The target is an HTH gntR-type domain-containing protein from Actinomycetes.

Target sequence (residues cited without a prefix): MGRMRAVYVGHVSDTEEPEKPLDPMSARPLYVQLADIVERKIASGELAPDRPIPSENHLADEYGVARLTARRATQELRERGLVVTVRGKGSFVVERPPVQAATEGDEPTEE

Starting antibody Fv (heavy chain H: and light chain L:, each numbered sequentially): VH: EVQLVESGGGLVQPGRSLRLSCTASGFDLRLYWMDWVRQAPGKGLEWVAEIEYNAGKLHTEYAESVKGRFTISRDDSKSIVYLQMNSLRTEDTALYYCTRDDPGSDDGSLVSYMDVWGKGTTVTVSS VL: DIQMTQSPSSVSASVGDRVTITCRASQSIDTYLNWYQQKPGKAPKLLIYKASTLQSGVPSRFSGSGSGTDFTLTISSLQPEDFASYFCQQASTNPITFGGGTKVEME

The predicted pose of the binder on its target:
């Protein structure tokens, strides 16, 4: 649902390029970097609306980080409004209205 | 050391208010769902309220028996969870526990469980 | 709301006995059931989560089983420190609900 629309006929899911590795030497916390990686997968459609995201254990294993770092990344995604965690089911990409360009920049939603 | 400490209980008359506090230490409060669970004297456990940050906003949930009268809130900078209890009734008499509810799963599916409990604070509502 | 029916409400037992406690949900909760132990004057302590997974530090004489609507907590050989009340709790949907509890007491 994100920024990659199905209308691009000549560009089919090439969003599977290797993501940038985490950089422990960066001033940006690892959990922020990991949250950014997952956010990009949400934006590309690799992680689709109303579908699960990888578990904290899976993220920790895949990216070589502590479980607490993966937990912080998942919480960061919840705070960004990108992930909803449902008791008894898991963490999911939030459902979003289809992206419609007609409202972007036309009217500020002040307040 | 992971710890939850409740305070603010007491003896009050029906119709009055109390505010309970739960001070968390040894962990990052932002990473957990936080709950209040109560236990009437000689009775079982009753879930009261839950607060979590989820889907971009702060969510609260309440047991039907307290909805509209109780308000759960949190101050993450102070690591405190509150329970504002208004219009108290005699059936609200209980030992009130603050609990840490883990939203993460160790095996790939989310199973919440209350892995840390405080010792509780007693609320007695009596004429 | 999901009602949790726990039985028996109490059991008298001796050290060494096998104790079985059951918990039934009013609708399927998959494996999303937790068990807690509460000793007199103390807060509950998590024993088992996700129906059958022992919490760290819980002795192996405790075990849990079940899925769907019927669940069992078993103490294979009761020890003196196991005399307590036990509560099941469903973790499937809000509102969170607990069973009525089972008091395990010395015969």

All structures and binding changes here are computed predictions, not measurements.

What happens in round 1, with H:Y53G and H:D106E? The H:Y53 ring in CDR-H2 rests against E79, while H:D106 in CDR-H3 only grazes N57 and R67.

Result: The pair is predicted to destabilize the complex greatly, and the starting design remains the incumbent, the best so far. The variant cannot be placed reliably on the target. Trading a ring for flexible glycine may be the cause, but the swaps are not tested separately.

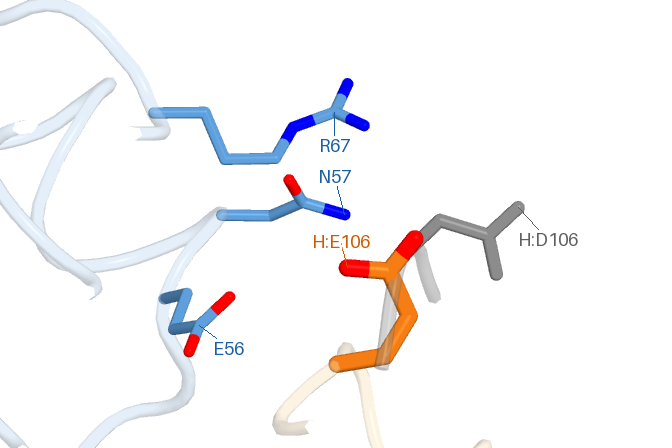
H:D106E beside E56, N57 and R67, with the old side chain gray, the new one orange and target residues blue. Here and below, any dashes link polar atoms that lie close in one sampled model; the text counts only contacts that most of the models share.

How does round 2 fare with H:S105D and H:T112 in place of serine (H:S112T), both in CDR-H3? H:S105 brushes N57 and R67, and H:S112 lies against R87 and hydrogen-bonds to it.

Result: The variant comes out far ahead in the prediction, and both swaps join the incumbent. H:D105 settles against S55 and E56, with a backbone-to-backbone hydrogen bond to E56, while H:T112 keeps serine's contacts. The new foothold plausibly explains the gain, though the branched threonine may also steady the loop.

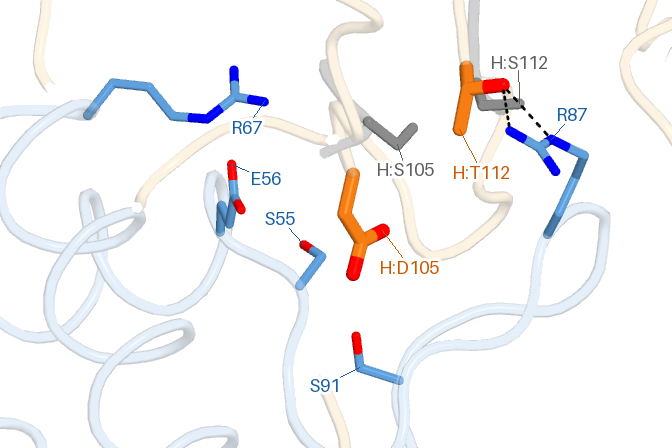
H:S105D and H:S112T with S55, E56, R67, R87 and S91.

Round 3 removes a hydroxyl with L:Y32F. This CDR-L1 tyrosine leans on G88 and hydrogen-bonds to its backbone. What does the swap do?

Result: The prediction hardly moves, and the incumbent stays. Phenylalanine loses the hydrogen bond but still covers G88, suggesting that the ring is enough here.

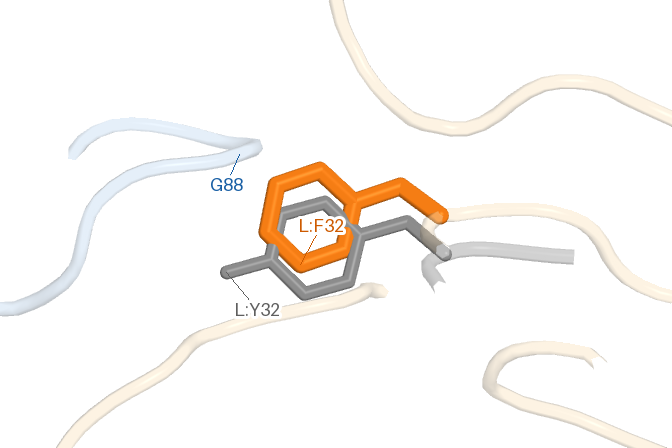
L:Y32F next to G88.

What about H:G104S with L:S92A in round 4? H:G104 in CDR-H3 is just within reach of R67 and R71, and L:S92 in CDR-L3 skims R87 and G88.

Result: The calculation finds little difference, so neither swap is kept. H:S104 gains a hydrogen bond to R71, and L:A92 stays peripheral. The new bond may only repay the cost of displacing water.

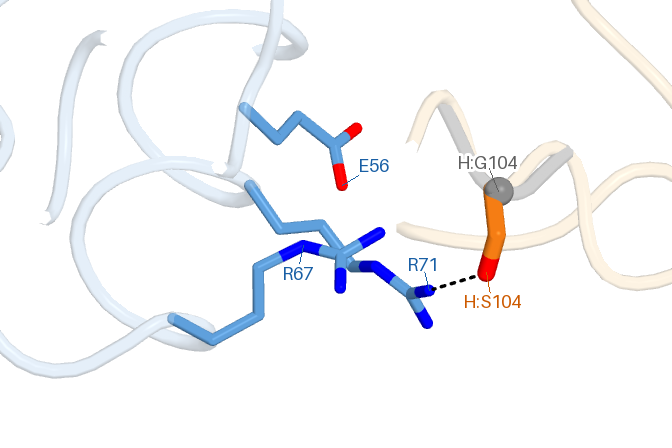
H:G104S with E56, R67 and R71.

In round 5, H:E50W puts a large aromatic where a CDR-H2 glutamate forms a salt bridge with R87. How does the complex respond?

Result: The swap is strongly disfavored by the calculation and is dropped. Tryptophan lies against R87, but the bridge is gone, as are the contacts that L:N94 and L:I96 made with that arginine. H:R30 also ends up near the like-charged R72. The bulky, neutral ring probably disrupts the whole cluster around R87.

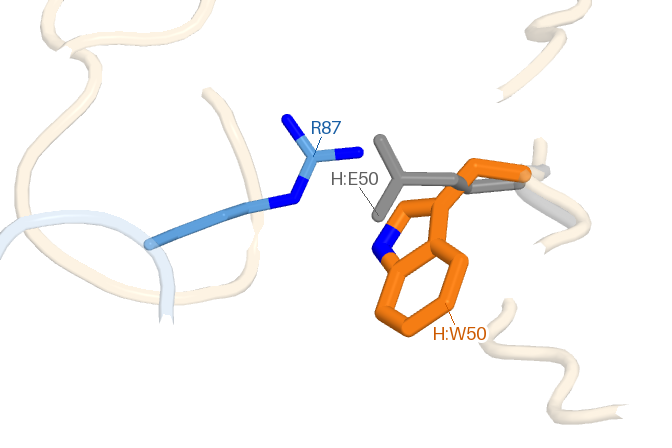
H:E50W at R87, with the old binder laid onto the new pose.

What follows from two changes of charge, H:D28R and L:T93D, in round 6? H:D28 in CDR-H1 makes glancing contact with R72, as L:T93 in CDR-L3 does with R87.

Result: The pair comes out behind in the prediction, and the incumbent holds. H:R28 brings a positive charge close to R72, while L:D93 still scarcely reaches R87. Elsewhere, H:D105 and H:D106 gain backbone hydrogen bonds, but H:L31 loses its packing with R71 and H:D105 with S55. Repulsion from R72 is a likely contributor, though it is not isolated.

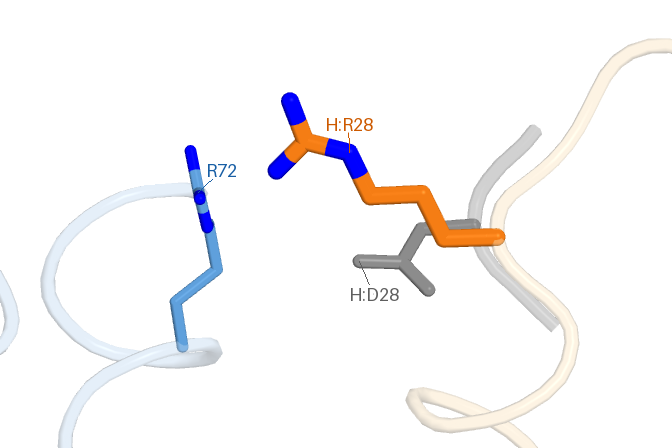
H:D28R beside R72.

Round 7 combines H:A55P with the reversion H:D105S. H:A55 in CDR-H2 touches V84 and shares a backbone hydrogen bond with V83, while H:D105 holds S55 and E56. Where does this variant land?

Result: It falls far behind in the prediction and is discarded. No dependable binding geometry emerges. Proline has no amide hydrogen and restricts the backbone, so it may spoil the pairing with the target's strand. Losing the H:D105 foothold could add to the cost.

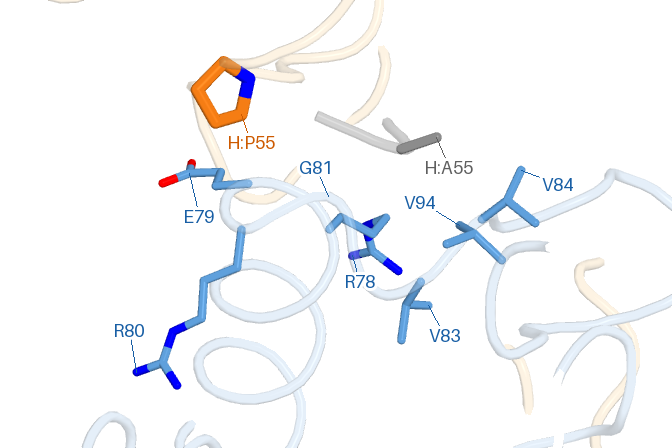
H:A55P near R78, E79, V83 and V84, with the variant laid onto the earlier design's pose.

What does a larger ring do in round 8, with H:Y53W? The incumbent's tyrosine sits against E79, on a target helix.

Result: The two designs are about level in the calculation, and tyrosine stays. Tryptophan gives up the E79 contact and only brushes Q75 and R78. That particular contact therefore seems dispensable, at least while an aromatic residue fills the position.

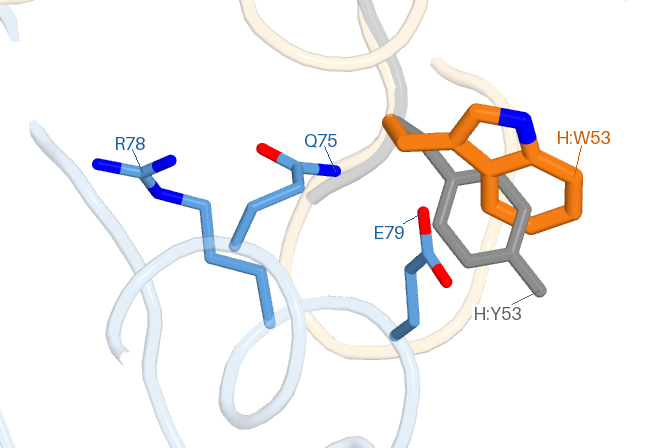
H:Y53W with Q75, R78 and E79.

Round 9 tests H:D101I, replacing a CDR-H3 aspartate that forms another salt bridge with R87. How does a hydrophobic residue compare?

Result: Predicted stability is essentially unchanged, and the swap is not carried forward. Isoleucine hardly meets R87, and H:L31 loses its packing with R71. With H:E50 still available to balance R87, a second acid may be redundant.

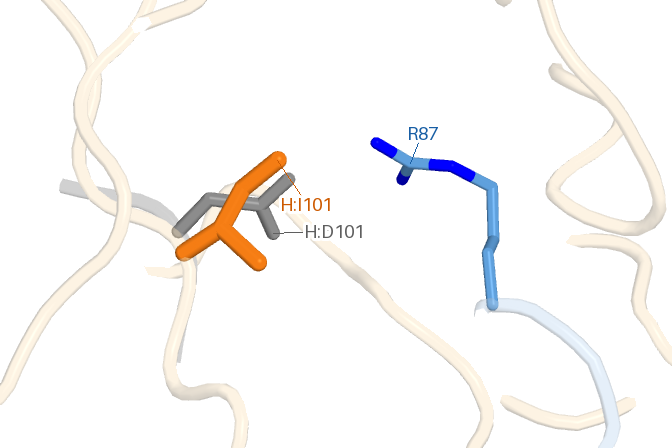
H:D101I beside R87.

What if round 10 moves a negative charge along CDR-H3, through H:D106H and H:S109E? In the incumbent, H:D106 has a salt bridge with R67 and a backbone hydrogen bond to N57, while H:S109 grazes K89.

Result: The calculation has no real preference, so the incumbent stands. Histidine keeps the N57 bond and hydrogen-bonds to R67, which may substitute for the bridge. H:E109 remains at the fringe of K89 without pairing with it.

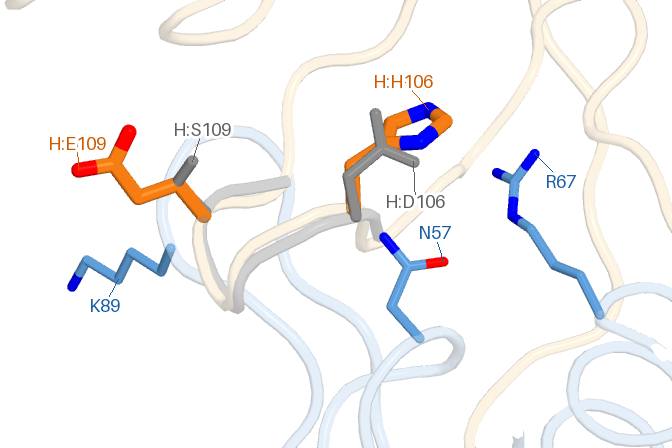
H:D106H and H:S109E with N57, R67 and K89.

Round 11 relocates the same charge with H:D106Q and H:T112D. H:D106 engages N57 and R67, and H:T112 rests on R87 with a hydrogen bond. How does this arrangement do?

Result: It is predicted to destabilize the complex and is set aside. H:Q106 bonds to N57 through its backbone but merely lies against R67. H:D112 forms a salt bridge with R87, which already has two acidic partners. The weaker link to R67 or the crowding of negative charge could be responsible.

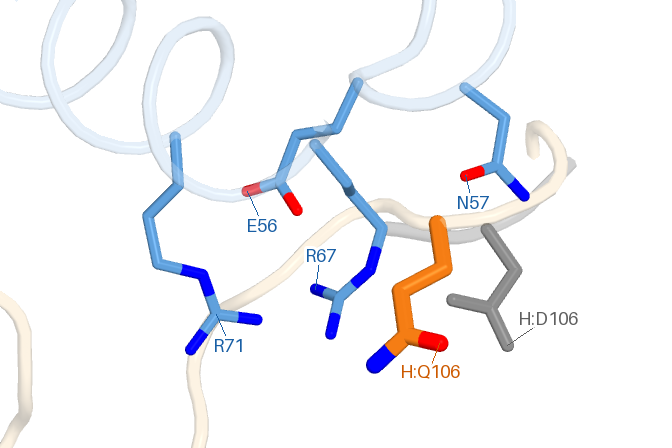
H:D106Q among E56, N57, R67 and R71.

What comes of adding a side chain with H:G108D in round 12? This CDR-H3 glycine lightly touches S55, K89 and G90.

Result: The prediction is much the same, and glycine is retained. The aspartate finds no lasting partner on the target and probably faces solvent.

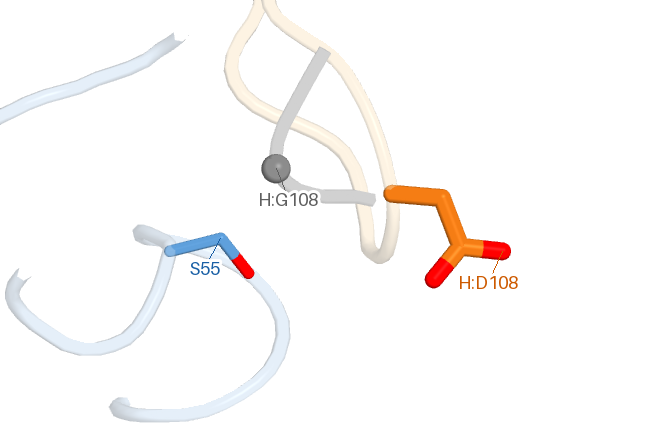
H:G108D near S55.

And how does H:G108T fare in round 13, placing a neutral, branched residue at the same edge of S55, K89 and G90?

Result: Again the calculation gives a near tie, leaving the incumbent in place. Threonine makes no consistent contact, but its neighbors shift. H:D107 gains a hydrogen bond to S55, H:D106 loses its links to N57 and R67, and H:D105 nears the like-charged E56. The loop seems to have several comparable arrangements.

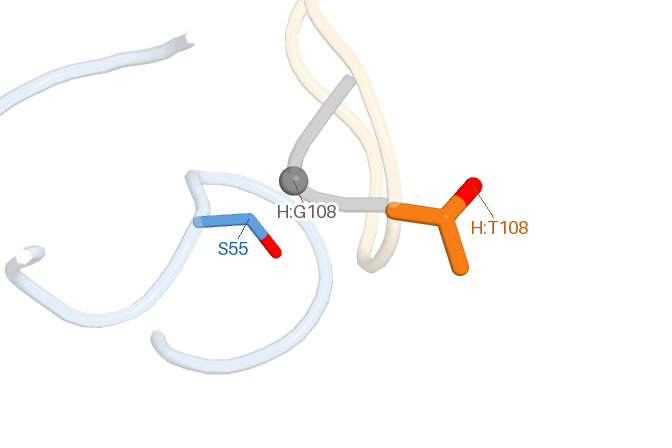
H:G108T near S55.

Round 14 brings H:L31D to CDR-H1, where leucine nestles against R71, R72 and Q75. How does an acid suit this arginine-rich helix?

Result: The calculation disfavors it, and leucine stays. Aspartate forms a salt bridge with R72 but gives up the broader packing, and H:R30 comes close to the positive charge of R72. Arginine and glutamine have nonpolar stretches, and covering them appears to be worth more than one ion pair.

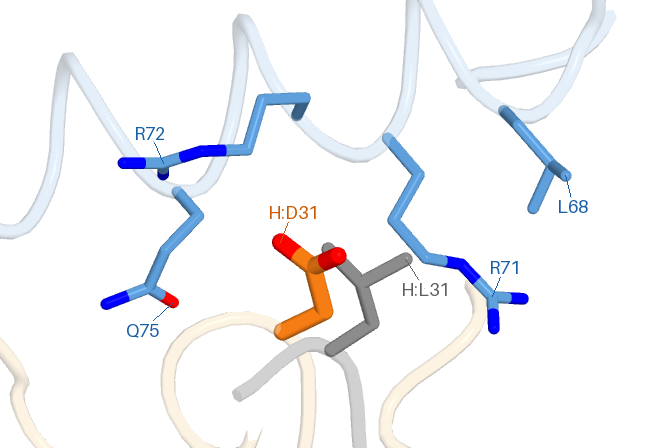
H:L31D with L68, R71, R72 and Q75.

What does H:G104N do in round 15? The glycine it replaces has only faint contact with R67 and R71.

Result: The swap is favored by the calculation and enters the incumbent. Asparagine touches the same two arginines just as faintly, so the contacts do not explain the gain. Simply replacing glycine may not suffice either, since the variant with serine here was level.

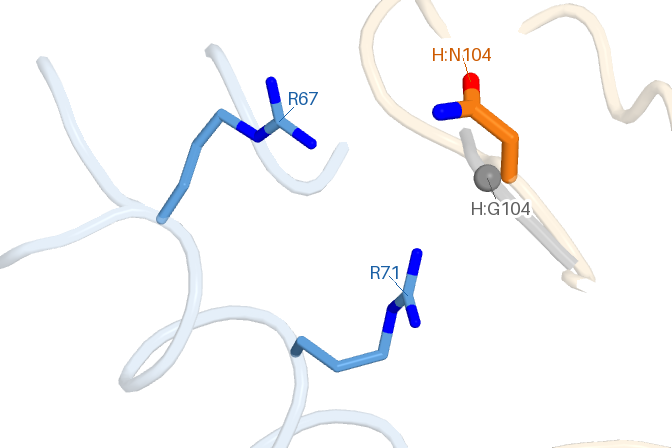
H:G104N with R67 and R71.

Round 16 changes the branching of a CDR-H3 side chain with H:L110I. The leucine lies against T85 and R87 and shares a backbone hydrogen bond with G88. How does its isomer compare?

Result: Isoleucine is predicted to stabilize the complex and is kept. It contacts T85, V86, K89 and G90, and its backbone pairs with both G88 and K89. H:D105 also gains hydrogen bonds with E56 and R67. Branching at the beta carbon favors an extended backbone, which may help the loop align with the target's strands.

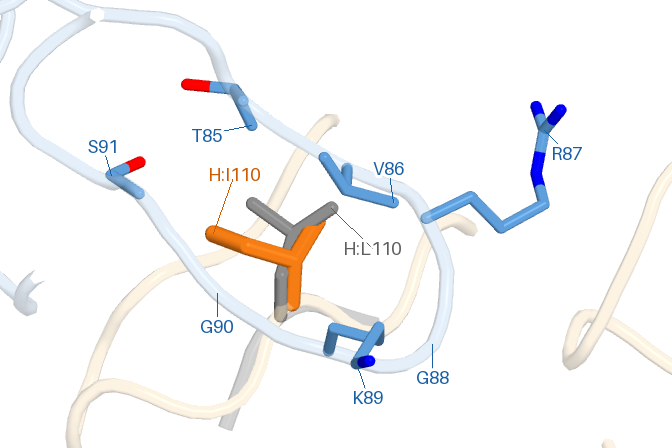
H:L110I along T85, V86, R87, G88, K89, G90 and S91.

The best design overall carries H:G104N, H:S105D, H:L110I and H:S112T, and it comes out far ahead of the start in the prediction.

Its sequence: VH: EVQLVESGGGLVQPGRSLRLSCTASGFDLRLYWMDWVRQAPGKGLEWVAEIEYNAGKLHTEYAESVKGRFTISRDDSKSIVYLQMNSLRTEDTALYYCTRDDPNDDDGSIVTYMDVWGKGTTVTVSS VL: DIQMTQSPSSVSASVGDRVTITCRASQSIDTYLNWYQQKPGKAPKLLIYKASTLQSGVPSRFSGSGSGTDFTLTISSLQPEDFASYFCQQASTNPITFGGGTKVEME

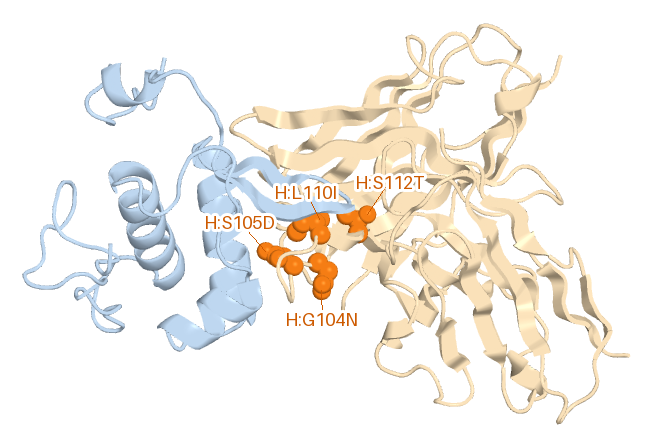
The whole final complex, with the target pale blue, the binder pale orange and side chains that differ from the start as orange spheres.

The predictions favor a binder that surrounds R87, with an acid at H:50, a small hydroxyl-bearing residue at H:112, and support from H:W33, L:N94 and L:I96. Along the target's strands, they favor backbone pairing through alanine at H:55 and isoleucine at H:110. Against the helices, they prefer leucine to aspartate at H:31 and, for unclear reasons, asparagine to glycine at H:104. Aspartate at H:105, favored together with threonine at H:112, extends the interface to S55 and E56. Either tyrosine or tryptophan serves at H:53, and H:101, H:108 and L:32 tolerate the swaps tried.

The calculation argues against a bulky neutral residue at H:50 and against trading the packing at H:31 for a salt bridge. With less certainty, because these swaps came in pairs, it also disfavors glycine at H:53, proline at H:55, a positive charge at H:28 and a third acid beside R87 at H:112.